# Mutating an antibody Fv against human PPT2

The target is human lysosomal thioesterase PPT2.

Target sequence: SYKPVIVVHGLFDSSYSFRHLLEYINETHPGTVVTVLDLFDGRESLRPLWEQVQGFREAVVPIMAKAPQGVHLICYSQGGLVCRALLSVMDDHNVDSFISLSSPQMGQYGDTDYLKWLFPTSMRSNLYRICYSPWGQEFSICNYWHDPHHDDLYLNASSFLALINGERDHPNATVWRKNFLRVGHLVLIGGPDDGVITPWQSSFFGFYDANETVLEMEEQLVYLRDSFGLKTLLARGAIVRCPMAGISHTAWHSNRTLYETCIEPWLS

Starting Fv, numbered sequentially along each chain: VH: QVQLVQSGAEVKKPGSSVKVSCKASGGTFSNYAISWVRQAPGQGLEYLGYIIPEYGTANYNEKFKGRVTITADKSTSTAYMELSSLRSEDTAVYYCARLSQWFEGRPYSFDYWGQGTMVTVSS VL: DVVMTQSPLSLPVTLGQPASISCRSSQSLVHSDGNTYLYWFQQRPGQSPRRLIYKVSNRDSGVPDRFSGSGSGTDFTLKISRVEAEDVGVYYCMQGTYWPPTFGQGTKLEIK

Structure prediction before any mutation:
Amino acid sequence: SYKPVIVVHGLFDSSYSFRHLLEYINETHPGTVVTVLDLFDGRESLRPLWEQVQGFREAVVPIMAKAPQGVHLICYSQGGLVCRALLSVMDDHNVDSFISLSSPQMGQYGDTDYLKWLFPTSMRSNLYRICYSPWGQEFSICNYWHDPHHDDLYLNASSFLALINGERDHPNATVWRKNFLRVGHLVLIGGPDDGVITPWQSSFFGFYDANETVLEMEEQLVYLRDSFGLKTLLARGAIVRCPMAGISHTAWHSNRTLYETCIEPWLS
Amino acid sequence: QVQLVQSGAEVKKPGSSVKVSCKASGGTFSNYAISWVRQAPGQGLEYLGYIIPEYGTANYNEKFKGRVTITADKSTSTAYMELSSLRSEDTAVYYCARLSQWFEGRPYSFDYWGQGTMVTVSS
Amino acid sequence: DVVMTQSPLSLPVTLGQPASISCRSSQSLVHSDGNTYLYWFQQRPGQSPRRLIYKVSNRDSGVPDRFSGSGSGTDFTLKISRVEAEDVGVYYCMQGTYWPPTFGQGTKLEIK
Repeated sequence: SYKPVIVVHGLFDSSYSFRHLLEYINETHPGTVVTVLDLFDGRESLRPLWEQVQGFREAVVPIMAKAPQGVHLICYSQGGLVCRALLSVMDDHNVDSFISLSSPQMGQYGDTDYLKWLFPTSMRSNLYRICYSPWGQEFSICNYWHDPHHDDLYLNASSFLALINGERDHPNATVWRKNFLRVGHLVLIGGPDDGVITPWQSSFFGFYDANETVLEMEEQLVYLRDSFGLKTLLARGAIVRCPMAGISHTAWHSNRTLYETCIEPWLS
Repeated sequence: QVQLVQSGAEVKKPGSSVKVSCKASGGTFSNYAISWVRQAPGQGLEYLGYIIPEYGTANYNEKFKGRVTITADKSTSTAYMELSSLRSEDTAVYYCARLSQWFEGRPYSFDYWGQGTMVTVSS
Repeated sequence: DVVMTQSPLSLPVTLGQPASISCRSSQSLVHSDGNTYLYWFQQRPGQSPRRLIYKVSNRDSGVPDRFSGSGSGTDFTLKISRVEAEDVGVYYCMQGTYWPPTFGQGTKLEIK
């Protein structure tokens, strides 16, 4: 039998968005128990990411307890950050495949419709004034805002991303790294035509330097210092990179070719 | 300094295929998108698609889907564009193009162009 | 596909006089990242195209300062403050905000 699959949705999203993904899993892995977590839906997805992590943790514990052989995570967009934090804070997780579906793993530096809705007069060049304030950090979008031109503010103000990346000292950093390293495989999915994740290479732990040149995962300080285990995972052969062109941000969970190429092989 | 050198002119019959090469030198090959653009005689420019060699991923203009294949060989720093089921209206100069040293994160931002390859399709 | 419309298609100009080329898109070119991916290319007779302007108004290295780009949203302009003999050729605008990238029809600049 196949390991259970847990699905974590993204910003302004709900379980219905994954109906096609569920169909694909049922076709290729019949009998697989798939749970799409129905928490922090819609507007509630704007709540601080640490609150979301706590709620999702409470939901996954009983599922993992019923599956001693392990589970898989499929985590979409903002949900991929929730899942990465889960893997760090849970010393008892049994996740085999962590599948990150077009998630802003190294942060976001691009305007979105939701940022424009929240802060209609702001542009990406000045959102740091809002996001790197205590008030701004109460919004999930700002928890992973990463302005490459104000790195000092990011490092001091980020209440989520700088911590889970090990970019700011934290007493639990060693334990979080140990927990994250218990994952069997890290499957990174994304592509250049996403249109929302900026830079799109954030889904592969790449990000801008101060000149907005994209540095790949292996060039990032967090990789080089092995702050949360990326270098160790790569050395083990546990990181799978699965880029695919031609897929827009909302289509990752409804594209059959993407599923067959990048997801299906890891749902043992 | 990036240089893009393309293969020579080709004359093809309708229904056949053509594969044009584009060899890059003078810079990093793998991380930059290589785009393909064509220009029919006396006409404007038309975008075909791109590949990012490091990721091995390519995207194609829907107008040419099923007929165009773009590939890359990292060991030789060479990109290829193959167009099949050729028609007389495919007669054009085919260019490869890529971004120079500055990278803005989008594959469609290119400033260096190859010299062009004339492909003539005639019966 | 985003339609890019240039005007005029033919532009005869007296040496030393200004020239202006208009480019209009069928929809806004403002990307979700806040950038506007509008480019201008020059193709001299018998040569490959050369990029002049990227992201509306930024001149590439080596492009003379008599070339300037402006505009926003759907309306864009390339200006040459004083046309020189070497400026003869065809000028294309291109949008890179939406897949696939699309070009205007071209504007042929000639010395009269």

All structures and outcomes described here are computational predictions, and none comes from an experiment.

## Mutant 1: heavy-chain Glu104Asp + Phe110Met

Heavy-chain Glu104Asp + Phe110Met leaves predicted binding as poor as at the start. Within CDR-H3, an acidic side chain is shortened and an aromatic ring gives way to a flexible one. Neither version can be placed reliably on PPT2, so there are no contacts to compare. The starting Fv remains the working design.

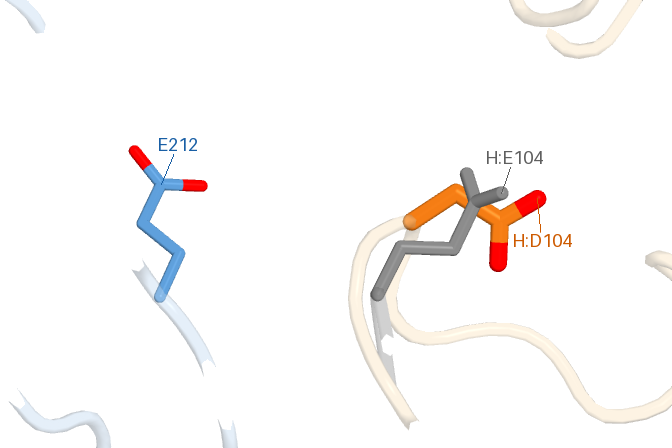
Heavy-chain Glu104Asp near target Glu212, with the old side chain in gray, the new one in orange and the target residue in blue. Here and below, any dashes link polar atoms that lie close in one sampled model; the text counts only contacts that most of the models share.

## Mutant 2: heavy-chain Tyr112Val

With heavy-chain Tyr112Val, predicted binding stays equally poor. A small branched side chain replaces a ring at the end of CDR-H3, but the antibody still has no dependable position on the target. The mutation is dropped.

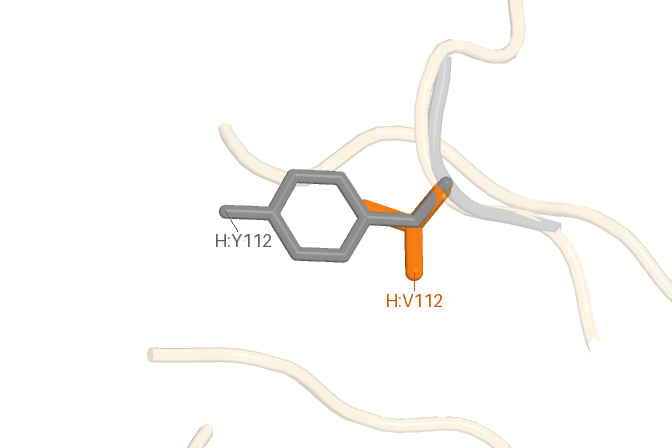
Heavy-chain Tyr112Val, with the old binder overlaid on the new pose and no target residue near enough to draw.

## Mutant 3: heavy-chain Leu99Gly + Gln101Lys + Glu104Gly

Heavy-chain Leu99Gly + Gln101Lys + Glu104Gly is predicted to boost binding greatly, and becomes the working design. A credible complex now appears, although these CDR-H3 residues do little in it directly. Gly99 has no lasting contact, Lys101 only grazes target Glu216, and Gly104 just reaches target Gln201.

Such faint contacts do not explain the gain. The glycines may let the loop adopt a better shape, and losing an acid while adding a base may suit a surface bearing target Asp193 and Glu216. No single mutation can take the credit.

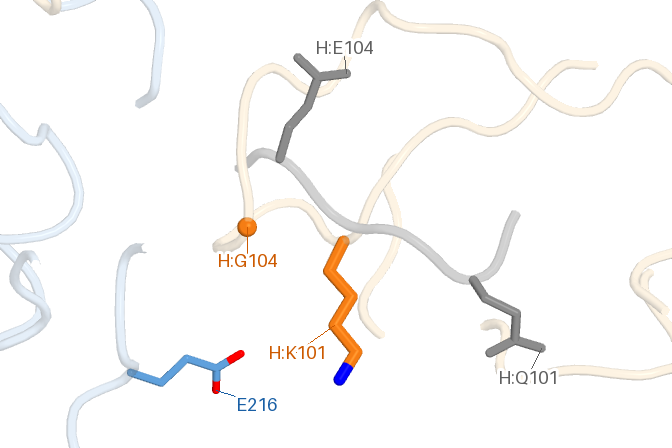
Heavy-chain Gln101Lys + Glu104Gly with target Glu216, the old binder overlaid on the new pose.

## Mutant 4: heavy-chain Arg106Thr

Heavy-chain Arg106Thr leaves predicted binding essentially unchanged and is not kept. In CDR-H3, Arg106 forms a salt bridge with target Asp193, rests against target Pro192 and hydrogen-bonds to its backbone. Threonine gives up all of this.

Its neighbours also rearrange. Heavy-chain Trp102 moves from target Trp200 and Pro243 to Glu216 and Glu219, while heavy-chain Phe103 trades packing against target Gln201 for a backbone hydrogen bond to target Trp200. The new contacts may offset the losses.

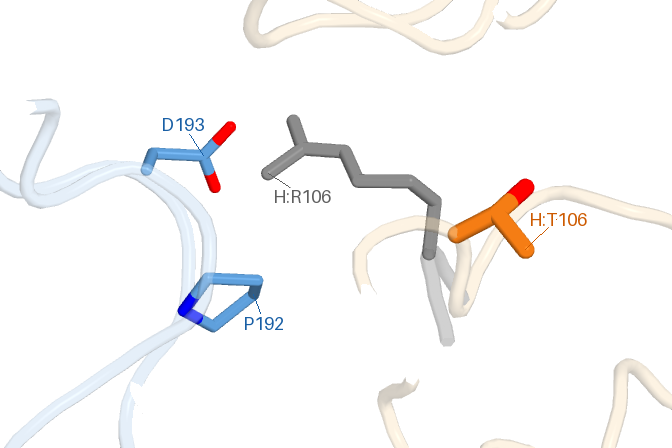
Heavy-chain Arg106Thr with target Pro192 and Asp193.

## Mutant 5: heavy-chain Gly104Asp + Ser109Tyr + light-chain His31Arg

Heavy-chain Gly104Asp + Ser109Tyr + light-chain His31Arg probably underperforms in silico, so the working design stands. In CDR-L1, His31 only brushes target Pro192, whereas Arg31 hydrogen-bonds to the target backbone at Pro192 and Asp193 and lies against Asp193. Heavy-chain Asp104 grazes target Gln201 as glycine did, and heavy-chain position 109 stays unengaged.

Elsewhere, heavy-chain Phe103 exchanges target Phe204 for Leu215, and heavy-chain Pro107 exchanges target Pro192 for Ala245. These mixed changes reveal no clear cause for the likely decline.

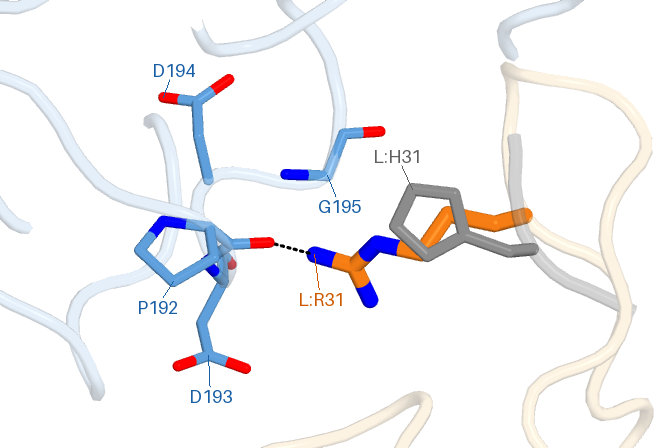
Light-chain His31Arg with target Pro192, Asp193, Asp194 and Gly195.

## Mutant 6: heavy-chain Ala33Tyr + Gly56Ser + light-chain Ser32Tyr

With heavy-chain Ala33Tyr + Gly56Ser + light-chain Ser32Tyr, the modelled interface improves, and all three are carried forward. Light-chain Tyr32 keeps serine's backbone hydrogen bond with target Asp111 and replaces the bond to target Thr198 with one to the Gly195 backbone. It also spreads across target Asp111, Thr112, Gly195 and Thr198. In CDR-H1, Tyr33 reaches target Pro192, where alanine had no stable partner. Position 56 of CDR-H2 remains unengaged.

The antibody shifts, taking heavy-chain Tyr50 from target Ala245 to Pro192 and Asp193. The new rings plausibly cover loop surface that small side chains leave bare, though their contributions cannot be separated.

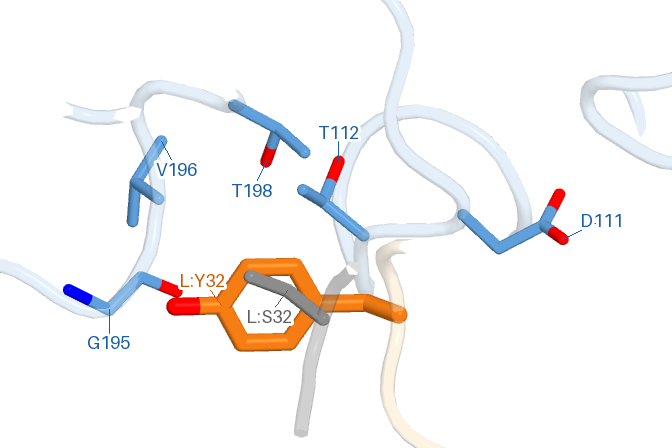
Light-chain Ser32Tyr with target Asp111, Thr112, Gly195, Val196 and Thr198.

## Mutant 7: light-chain His31Arg

Light-chain His31Arg alone makes no appreciable difference to predicted binding and is set aside. Histidine has no persistent contact here, and arginine merely skims target Pro192. The added charge apparently finds no partner in this pose.

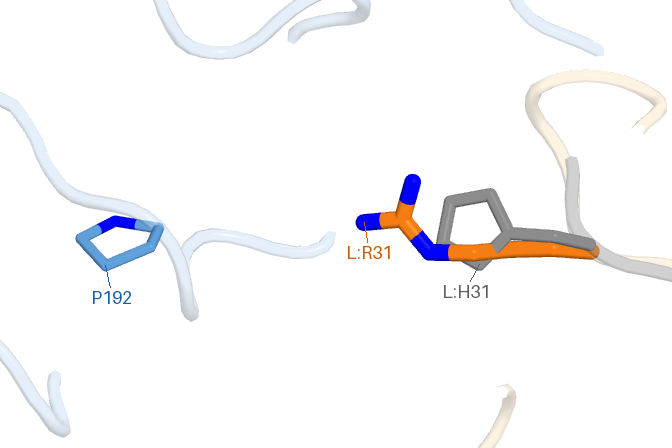
Light-chain His31Arg with target Pro192.

## Mutant 8: heavy-chain Ser56Gly + Tyr112Val + light-chain Tyr32Ser

Heavy-chain Ser56Gly + Tyr112Val + light-chain Tyr32Ser is predicted to diminish binding sharply and is discarded. Light-chain Ser32 holds on to target Gly195 but loses the tyrosine's contacts with Asp111, Thr112 and Thr198. The pose changes, and heavy-chain Tyr50 leaves target Pro192 and Asp193.

Neither mutated heavy-chain position engages PPT2 steadily, before or after. The missing light-chain ring is therefore the natural suspect, although indirect effects of the other mutations remain possible.

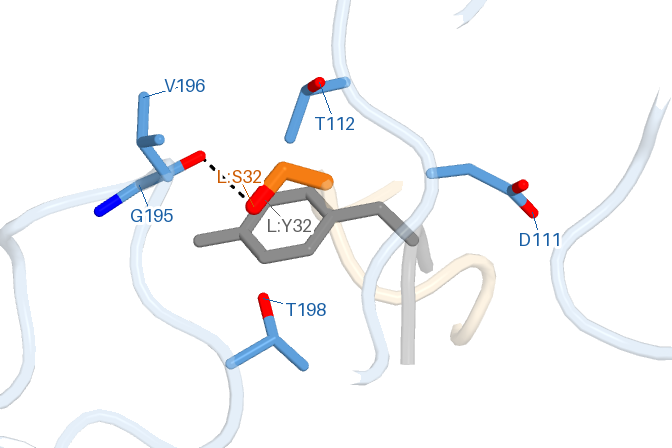
Light-chain Tyr32Ser with target Asp111, Thr112, Gly195, Val196 and Thr198.

## Mutant 9: heavy-chain Gly105Ser

After heavy-chain Gly105Ser, predicted binding is about the same, and glycine stays. Either residue makes only glancing contact with target Trp200 and Gln201. This CDR-H3 position seems to tolerate a small side chain without profiting from it.

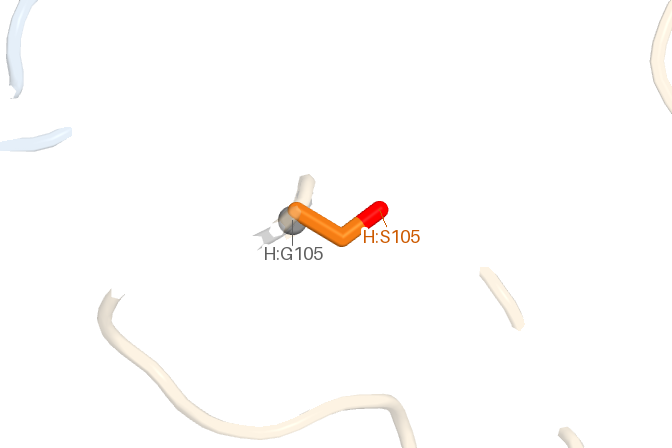
Heavy-chain Gly105Ser, with no target residue near enough to draw.

## Mutant 10: heavy-chain Trp102Asp

Heavy-chain Trp102Asp greatly reduces predicted binding and is rejected. The tryptophan in CDR-H3 lies against target Trp200 and Pro243. Aspartate loses that packing and puts a negative charge near target Glu216.

Because this mutation comes alone, the decline belongs to heavy-chain position 102. The likely reasons are the loss of a broad nonpolar surface and repulsion between the acids.

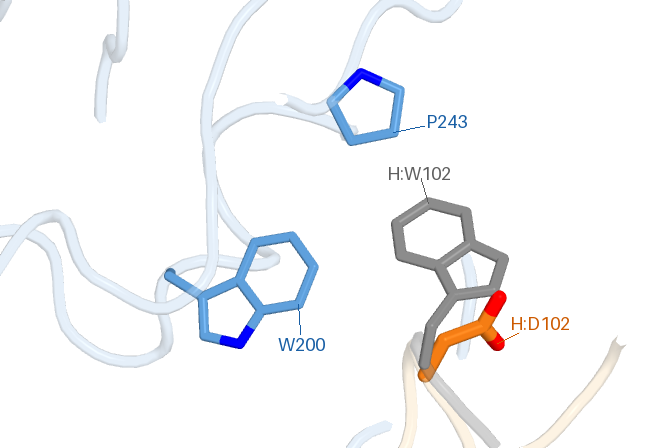
Heavy-chain Trp102Asp with target Trp200 and Pro243.

## Mutant 11: heavy-chain Gly104Asp + light-chain His31Arg

Heavy-chain Gly104Asp + light-chain His31Arg slightly outperforms the working design in silico and replaces it. Light-chain Arg31 hydrogen-bonds to the backbone of target Pro192, which histidine did not, while heavy-chain Asp104 loses glycine's faint touch on target Gln201. As the antibody repositions, heavy-chain Tyr50 returns from target Pro192 and Asp193 to the Ala245 backbone. Heavy-chain Tyr33 meets target Ala245, and heavy-chain Ile52 meets target Pro243.

The arginine alone was neutral in mutant 7, suggesting that the aspartate helps indirectly or that the pair acts together. Both appeared in mutant 5, so their value seems to depend on the surrounding sequence.

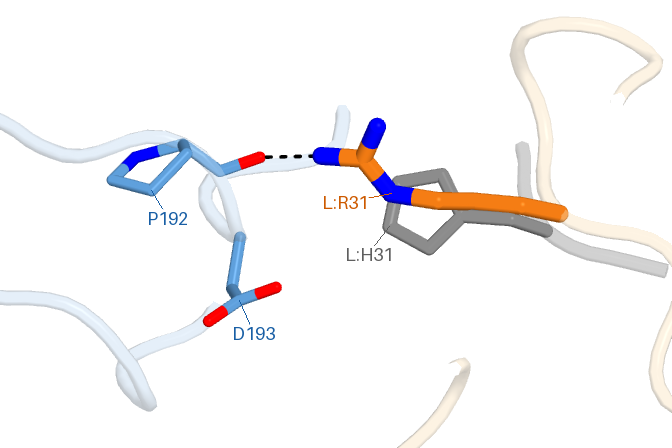
Light-chain His31Arg with target Pro192 and Asp193, the old binder overlaid on the new pose.

## Mutant 12: heavy-chain Asn59Thr + light-chain Trp99Leu

With heavy-chain Asn59Thr + light-chain Trp99Leu, the modelled interface deteriorates, and neither is kept. In CDR-H2, Asn59 sits against target Met244 and hydrogen-bonds to the Ala245 backbone, whereas threonine scarcely reaches Met244. In CDR-L3, Trp99 covers target Gly246, a contact that leucine loses.

Both replacements appear too short for this target loop, and either could be responsible. A new salt bridge from light-chain Arg31 to target Asp193 is among the gains that fail to compensate.

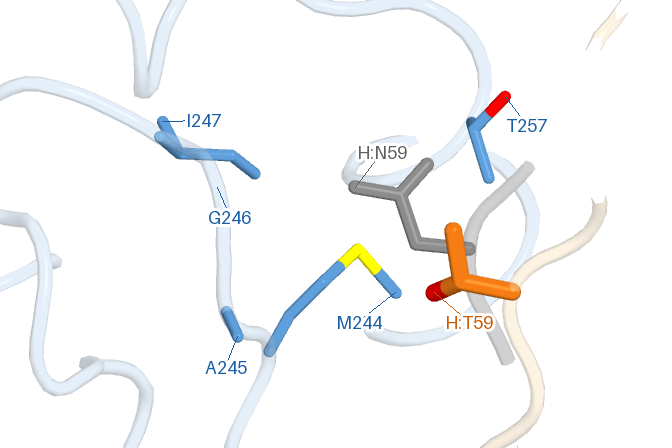
Heavy-chain Asn59Thr with target Met244, Ala245, Gly246, Ile247 and Thr257.

## Mutant 13: heavy-chain Phe110Met + light-chain Tyr32Ser

Heavy-chain Phe110Met + light-chain Tyr32Ser underperforms by a wide margin in silico and is dropped. Light-chain Tyr32 lies on target Gly195 and hydrogen-bonds to the target backbone at Pro192 and Gly195. Serine instead engages target Asp111 and Thr198, and the antibody moves, undoing the heavy-chain contacts with target Pro243 and Ala245 gained in mutant 11.

This echoes mutant 8 and suggests that the tyrosine helps set the pose. Heavy-chain position 110 has no stable target contact in either form, but methionine could still disturb CDR-H3 from within.

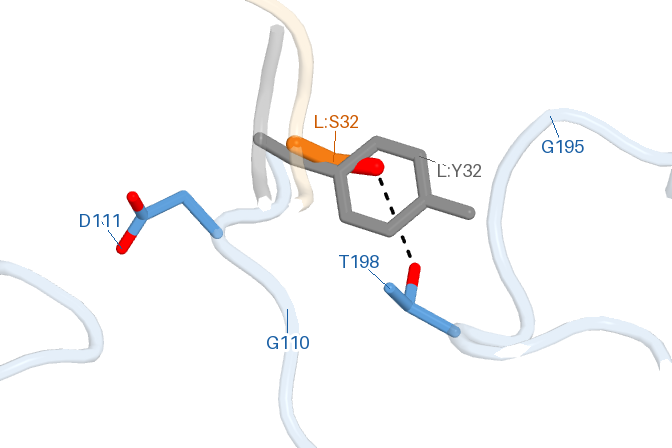
Light-chain Tyr32Ser with target Gly110, Asp111, Gly195 and Thr198, the old binder overlaid on the new pose.

## Mutant 14: heavy-chain Asn31Thr + Lys101Arg + Arg106Thr

With heavy-chain Asn31Thr + Lys101Arg + Arg106Thr, predicted binding is improved, and all three enter the working design. Heavy-chain Arg101 forms a salt bridge with target Glu216, where lysine had no settled contact. Heavy-chain Thr106 stays against target Pro192 but surrenders the salt bridge with target Asp193, which light-chain Arg31 takes over. Position 31 of CDR-H1 remains unengaged.

Both target acids now have an arginine partner, a plausible source of the gain, though no mutation is tested alone in this background.

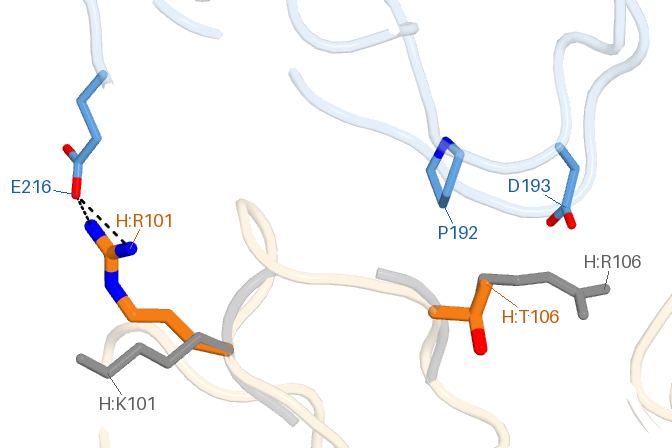
Heavy-chain Arg106Thr + Lys101Arg with target Pro192, Asp193 and Glu216.

## Mutant 15: heavy-chain Tyr108Ser

Heavy-chain Tyr108Ser leaves predicted binding roughly level and is not adopted. In CDR-H3, Tyr108 leans on target Asp193 and hydrogen-bonds to it, while serine does neither. Meanwhile, heavy-chain Thr57 gains packing with target Pro243, and light-chain Tyr32 bonds to the backbone of target Gly195. The lost contacts seem dispensable, perhaps because light-chain Arg31 already pairs with that acid.

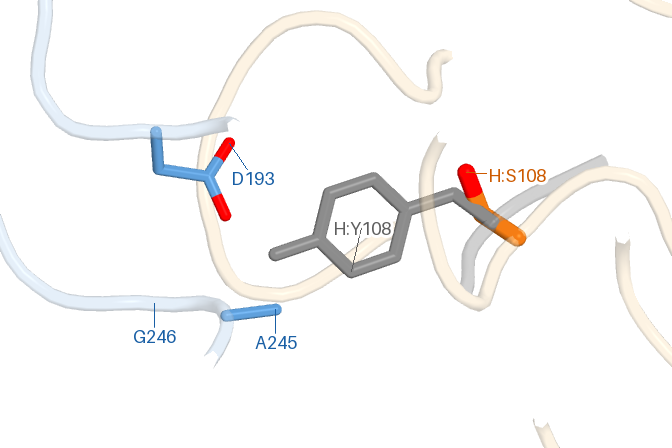
Heavy-chain Tyr108Ser with target Asp193, Ala245 and Gly246.

## Mutant 16: heavy-chain Trp102Tyr + Gly105Ile + Tyr108Asn

Heavy-chain Trp102Tyr + Gly105Ile + Tyr108Asn is predicted to diminish binding and is not kept. Heavy-chain Trp102 nestles among target Trp200, Phe204, Arg241 and Pro243. Tyrosine retains only Pro243, while adding a hydrogen bond to target Glu216. Heavy-chain Ile105, like glycine, only skims the surface, and heavy-chain Asn108 loses target Asp193.

Since removing heavy-chain Tyr108 was tolerated in mutant 15, the smaller ring at heavy-chain position 102 is a likely cause, although isoleucine or asparagine could also alter the loop.

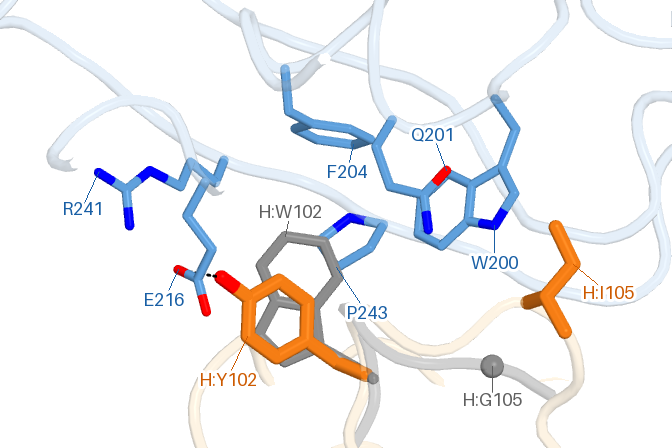
Heavy-chain Trp102Tyr + Gly105Ile with target Trp200, Gln201, Phe204, Glu216, Arg241 and Pro243.

## The final design

Mutant 14 is the best overall, far outperforming the start in silico with a confidently modelled interface. Relative to the start, it carries heavy-chain Asn31Thr + Ala33Tyr + Gly56Ser + Leu99Gly + Gln101Arg + Glu104Asp + Arg106Thr and light-chain His31Arg + Ser32Tyr.

Final sequence: VH: QVQLVQSGAEVKKPGSSVKVSCKASGGTFSTYYISWVRQAPGQGLEYLGYIIPEYSTANYNEKFKGRVTITADKSTSTAYMELSSLRSEDTAVYYCARGSRWFDGTPYSFDYWGQGTMVTVSS VL: DVVMTQSPLSLPVTLGQPASISCRSSQSLVRYDGNTYLYWFQQRPGQSPRRLIYKVSNRDSGVPDRFSGSGSGTDFTLKISRVEAEDVGVYYCMQGTYWPPTFGQGTKLEIK

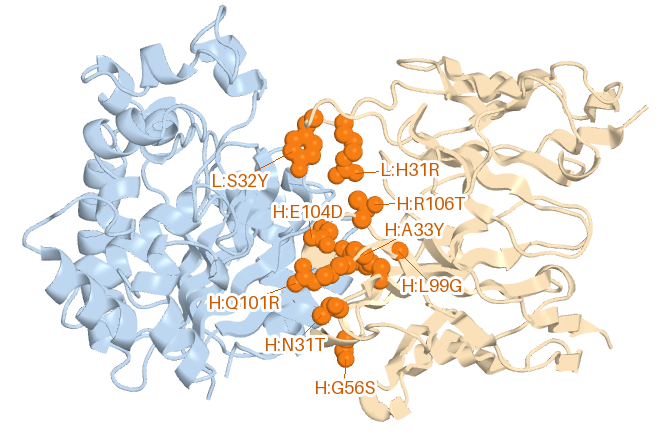
The whole final complex, with the target in pale blue, the binder in pale orange and side chains that differ from the start as orange spheres.

## What PPT2 wants from a binder

The predictions favor large aromatic side chains at key positions. The clearest is heavy-chain Trp102, set against target Trp200, Phe204, Arg241 and Pro243, with heavy-chain Phe103 alongside on target Gln201 and Val214 to Glu216. They also favor light-chain Tyr32 on the target loop around Gly195, although it never changes alone.

Around these, the best model pairs heavy-chain Arg101 with target Glu216 and light-chain Arg31 with target Asp193. Heavy-chain Tyr50, Thr57 and Asn59 supply polar groups to the target backbone at Pro243 and Ala245, while heavy-chain Tyr33 and light-chain Trp99 lay rings over target Ala245 and Gly246. Heavy-chain positions 105, 106 and 108 appear more forgiving, each accepting a small polar residue.

The predictions argue against an acid at heavy-chain position 102. Less directly, they discourage a smaller ring there, serine at light-chain position 32, and shortening heavy-chain Asn59 and light-chain Trp99 together.